# A nanobody against a Streptomyces DUF317 protein

The starting design is a nanobody that sits across several strands and loops of a DUF317 domain-containing protein from Streptomyces, using CDR2, CDR3 and part of its framework.

Target: MPAAEEIDGDVYVSPVYLAGSTYIGDPALRPLLDAGFTLVNDDLANAYLASPDQKIHAGWLPEGEDDCLWRITGHEQPFTPPRWLATFDHYTPVEVVAAFTTTLAEDQTHGSNASVHGRLGASKTEPLRPLAEAGWRVDHGPYLSVSQPPDRLALVTRVNGRLDHHQEISDQRSKWTVSGGASGYSSEWLGTFTTNTPTHLITATMNRLADPTPVARYKDHLPERNRGAARITPVKPPAPPRWTSSARRSPAPARPWPGR

Starting design: QVQLQESGGGLVQAGGSLRLSCAASGYDFTLISMGWYRQAPGKEREFVAAISVNGTTNYADSVKGRFTISRDNAKNTVYLQMNSLKPEDTAVYYCAAAVIVKGGILNYWGQGTQVTVSS

All structures and binding effects here come from computational prediction, not measurement. Numbering is sequential along each chain and follows no antibody scheme.

The target's Phe79 lies among the binder's Ala50, Ala96, Ala98, Asn107 and Trp109. Beside it, target Pro78 rests against binder Phe47 and takes a backbone hydrogen bond from binder Tyr37. CDR2 also meets the target's Thr38, Val40, Pro52 and Asp53, while CDR3 reaches its Tyr48, His57 and Glu65.

## CDR2 and the base of CDR3

Round 1 combines N54A, N58Y and A98V. Owing to these mutations, the complex is predicted to weaken greatly. In the starting design, Asn54 touches target Thr38, Asn58 hydrogen-bonds to the backbone of target Pro52, and Ala98 lies against target Phe79. The variant cannot be placed reliably, so lost polar contact and crowding are only possible explanations.

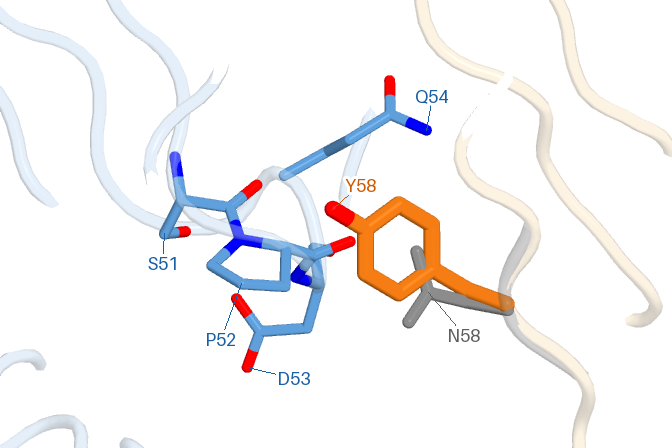
N58Y laid onto the earlier pose near target Pro52 and Asp53, with the old side chain gray, the new one orange and target residues blue. Throughout, dashed lines are the polar contacts of just the one model drawn; the description keeps to bonds found in a majority of the models.

For round 2, consider N54Y, A96F and A97F. Relative to the starting design, predicted affinity is sharply lowered, and no dependable pose emerges. Both alanines lie near target Phe79, where added phenyl rings may not fit, although the tyrosine could share the blame.

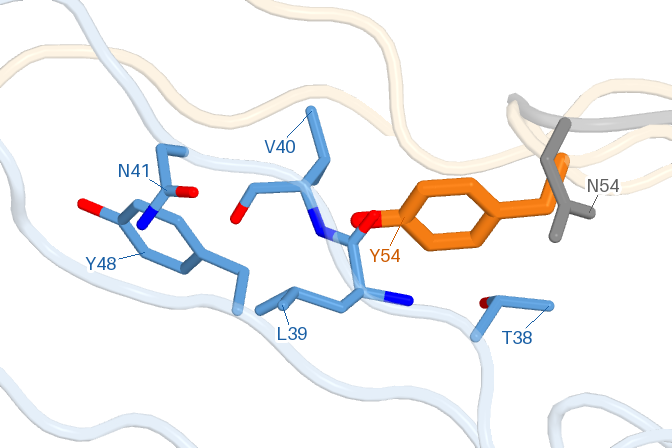
N54Y laid onto the earlier pose near target Thr38, Val40 and Tyr48.

In round 3, the A50V and G103Q variant is predicted to bind worse. Binder Val50 extends the alanine's contact with target Phe79 to Gln54 and Pro78, while binder Gln103 only grazes the target. Binder Asn58 loses its hydrogen bond to target Pro52, suggesting that extra bulk shifts CDR2. The starting design remains the current lead.

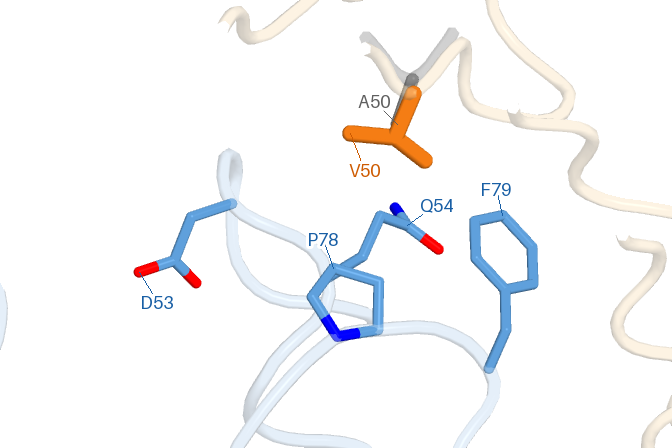
A50V beside target Gln54, Pro78 and Phe79.

## The tip of CDR3

Swapping in V99A, I100V and K102R in round 4 is expected to make a stronger binder. Val100 keeps the isoleucine's contact with target Tyr48 and adds target Val40. Arg102 still meets target Glu65, but also touches Leu44 and hydrogen-bonds to the Glu63 backbone, as suits a guanidinium group beside an acidic loop. Binder position 99 makes no lasting contact either way, and binder Ile105 leaves target His57. The mutations share the credit, and all pass into the current lead.

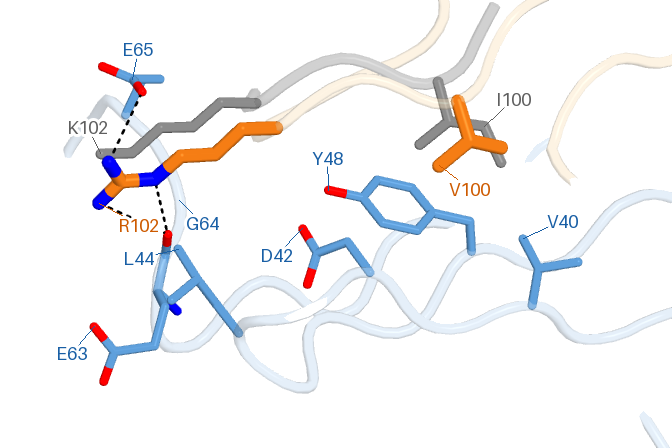
K102R and I100V among target Val40, Leu44, Tyr48, Glu63 and Glu65.

## Around the target's Phe79

The A50V, I51V and A96L change in round 5 badly hurts predicted binding. The binder's Val50 and Leu96 still touch target Phe79, while its residue 51 loses a faint contact with target Gln54. However, binder Trp109 parts from Phe79, and binder Asn58 again loses its hydrogen bond. The larger side chains plausibly displace their neighbors from the target.

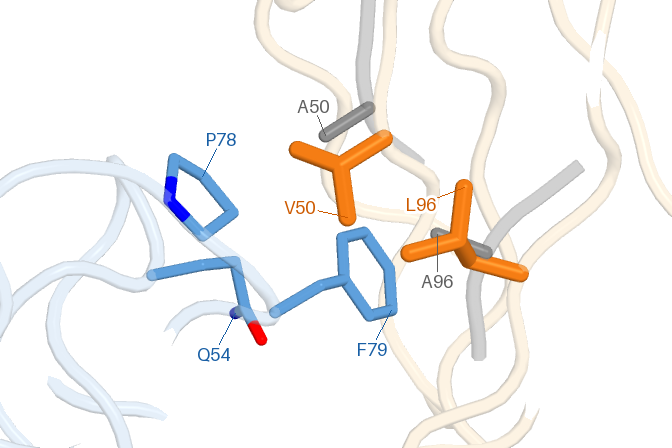
A50V and A96L around target Gln54, Pro78 and Phe79.

For G35Y, in round 6, modelled binding is far lower. Binder Gly35 only brushes target Phe79, and the tyrosine variant finds no convincing pose. The glycine may matter for the room it leaves.

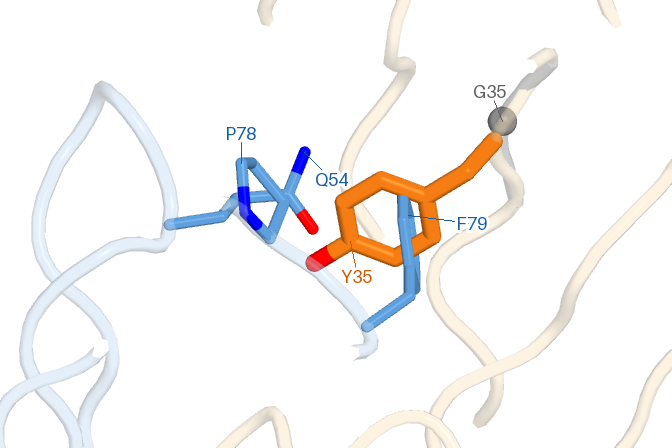
G35Y laid onto the earlier pose near target Gln54, Pro78 and Phe79.

Round 7 tries G35T. Owing to this mutation, the computed complex also weakens greatly and has no settled arrangement. Even a modest side chain appears too much beside target Phe79, though glycine's backbone freedom could also matter.

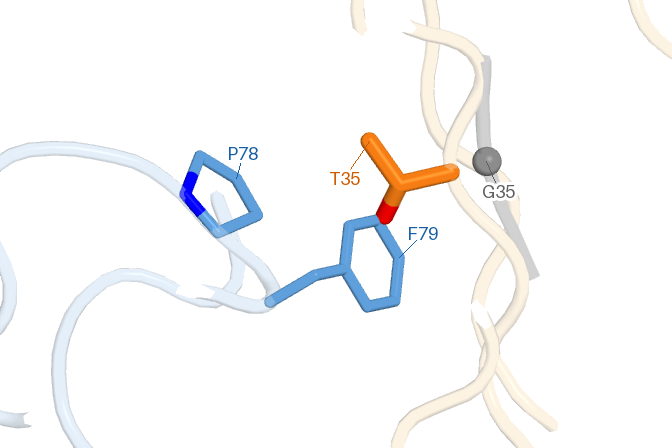
G35T laid onto the earlier pose near target Pro78 and Phe79.

Consider A50N with R102Y, in round 8. Relative to the current lead, predicted affinity is much lowered. Asparagine puts a polar amide where alanine meets target Phe79, and tyrosine removes the positive charge beside target Glu65. Either could be costly, but the variant's pose is too uncertain to interpret.

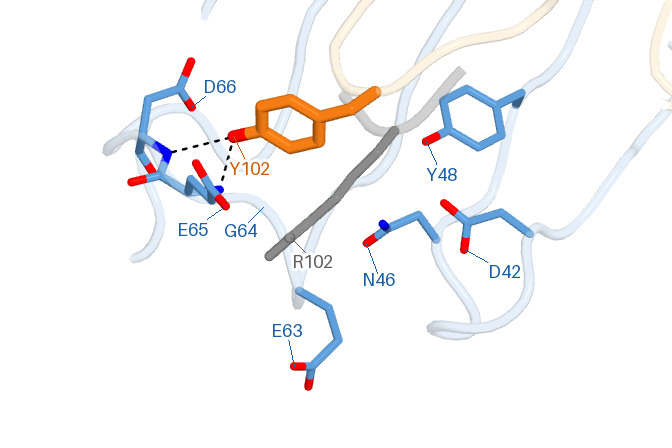
R102Y near target Tyr48, Glu63, Glu65 and Asp66.

The M34L, G35L and A96N variant of round 9 is predicted to bind far worse, again without a trustworthy pose. All the original residues border target Phe79, Ala96 most firmly. Rounds 6 and 7 suggest that losing the glycine could suffice. The current lead is still that of round 4.

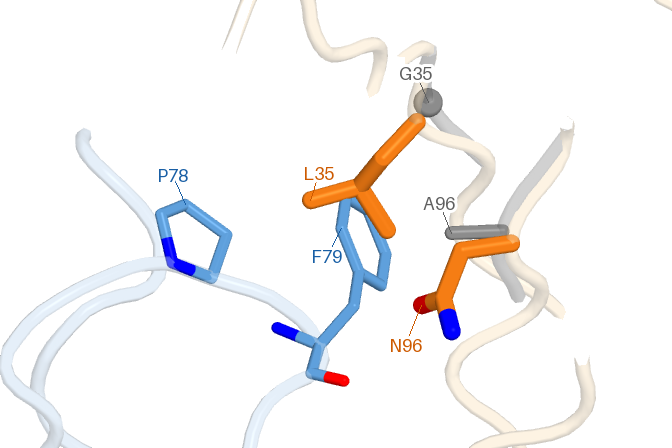
A96N and G35L laid onto the earlier pose beside target Pro78 and Phe79.

## Along the target's strands

Swapping in I51A and N54I in round 10 is expected to leave a weaker binder. Position 51 still grazes target Gln54, and position 54 still rests on target Thr38, so the contacts do not explain the decline.

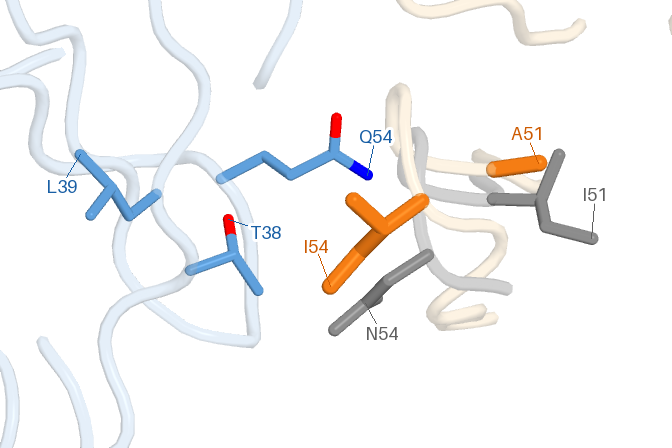
N54I and I51A near target Thr38, Leu39 and Gln54.

The T30I change in round 11 helps predicted binding. Binder Thr30 has no consistent partner, whereas isoleucine lies against target Val40 and Asp42, probably covering more nonpolar surface. The interface also readjusts. Binder Ser33 gains packing against target Gln54, as does binder Ile105 against target Tyr48. Meanwhile, the binder's Val53 and Arg102 leave target Val40 and Leu44 respectively, and its Val101 backbone loses a hydrogen bond to Tyr48. T30I joins the current lead.

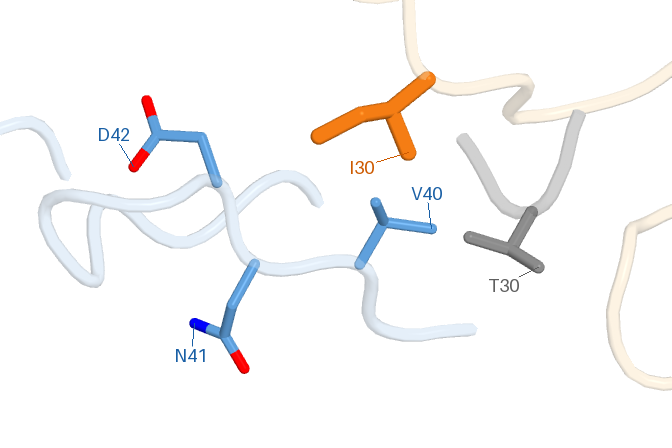
T30I near target Val40, Asn41 and Asp42, with the old binder laid onto the new pose.

For I32Y, in round 12, computed binding is much lower. Where isoleucine only skims the surface, tyrosine presses on the target's Val40 and Ala50 and hydrogen-bonds to its Thr38 side chain and its Thr38 and Ala50 backbones. Yet binder Ser33 loses its packing against target Gln54, and binder Asn107 its bond to the backbone of target Thr80. The large ring may win local contacts at the expense of the wider fit.

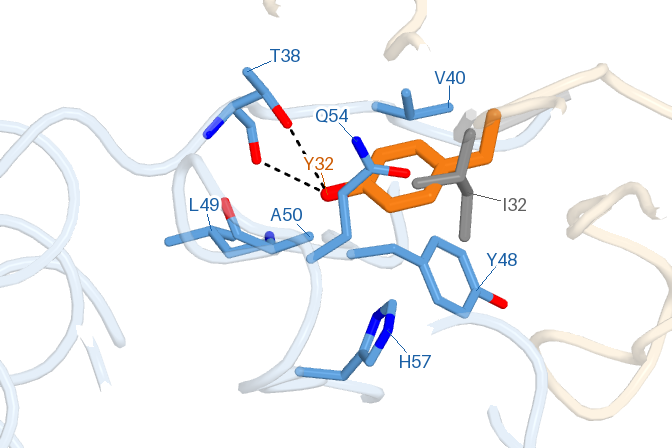
I32Y among target Thr38, Val40, Ala50 and Gln54.

## The target loops bearing Gln54 and Glu65

Round 13 pairs S33A with N58T. Owing to these mutations, the complex is predicted to strengthen. Binder Ala33 gives up the serine's hydrogen bond to target Gln54 but stays against Gln54 and Phe79, where a methyl group may suit the aromatic neighbor better than a hydroxyl. Binder Thr58 touches target Asp53, as the asparagine does. Both mutations enter the current lead.

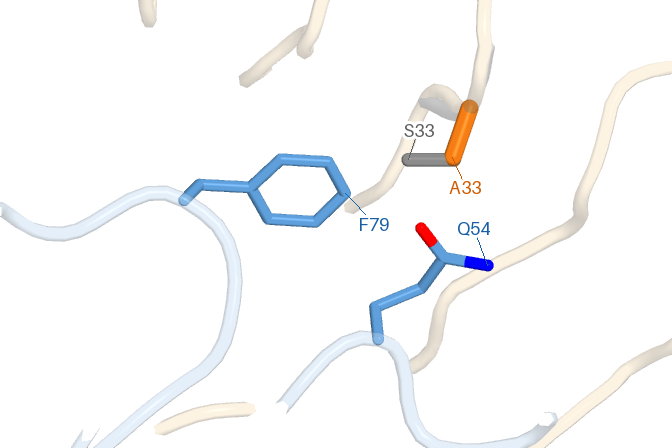
S33A beside target Gln54 and Phe79.

In round 14, consider G103L. Relative to the current lead, predicted affinity is essentially unchanged. Glycine makes only glancing contact with target Glu65, and leucine finds no lasting partner, so its bulk apparently goes unused. The glycine stays.

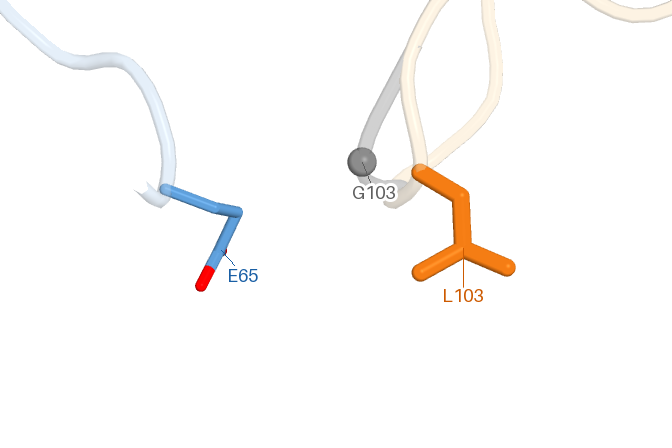
G103L near target Glu65.

The T58N variant of round 15 is predicted to bind about equally well. The restored asparagine keeps the contact with target Asp53 and hydrogen-bonds to the Pro52 backbone, without evident benefit. This reversal points to S33A as the likely source of the gain in round 13. Binder Thr58 is retained.

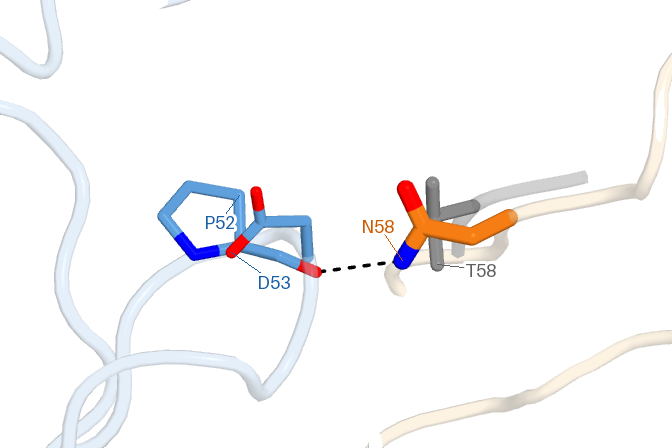
T58N beside target Pro52 and Asp53.

## The whole interface

The best design is that of round 13, carrying T30I, S33A, N58T, V99A, I100V and K102R. Its interface is modelled with confidence, and its predicted binding is far better than that of the start.

Final design: QVQLQESGGGLVQAGGSLRLSCAASGYDFILIAMGWYRQAPGKEREFVAAISVNGTTTYADSVKGRFTISRDNAKNTVYLQMNSLKPEDTAVYYCAAAAVVRGGILNYWGQGTQVTVSS

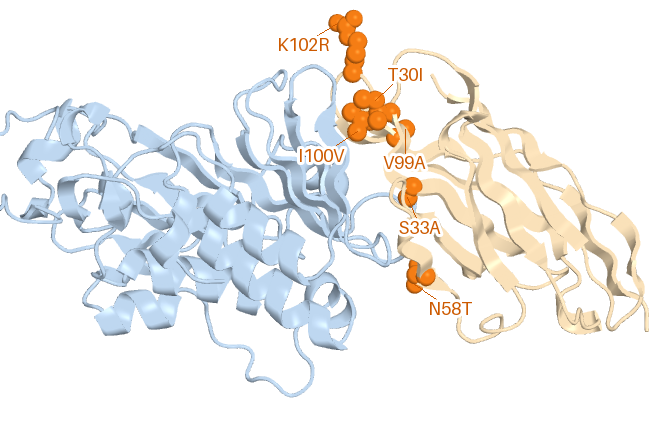
The final complex, with the target pale blue, the binder pale orange and side chains that differ from the start as orange spheres.

The predictions favor a binder that leaves room for target Phe79: glycine at binder position 35 and alanines at 33, 50, 96 and 98, bordered by Asn107 and Trp109, with Tyr37 and Phe47 holding target Pro78. Along the target's strands, they favor a nonpolar isoleucine at binder position 30, with binder Val100 and Ile105 against target Tyr48. The binder's Ala99, Val100 and Arg102 are supported only as a set, and the arginine's contacts do not persist in the final model. Binder position 58 accepts threonine or asparagine, and 103 glycine or leucine.

The predictions disfavor replacing binder Gly35, placing tyrosine at 32, pairing I51A with N54I, and combinations that put larger or more polar residues around target Phe79. Added contacts appear worthwhile only when the fit around that ring survives.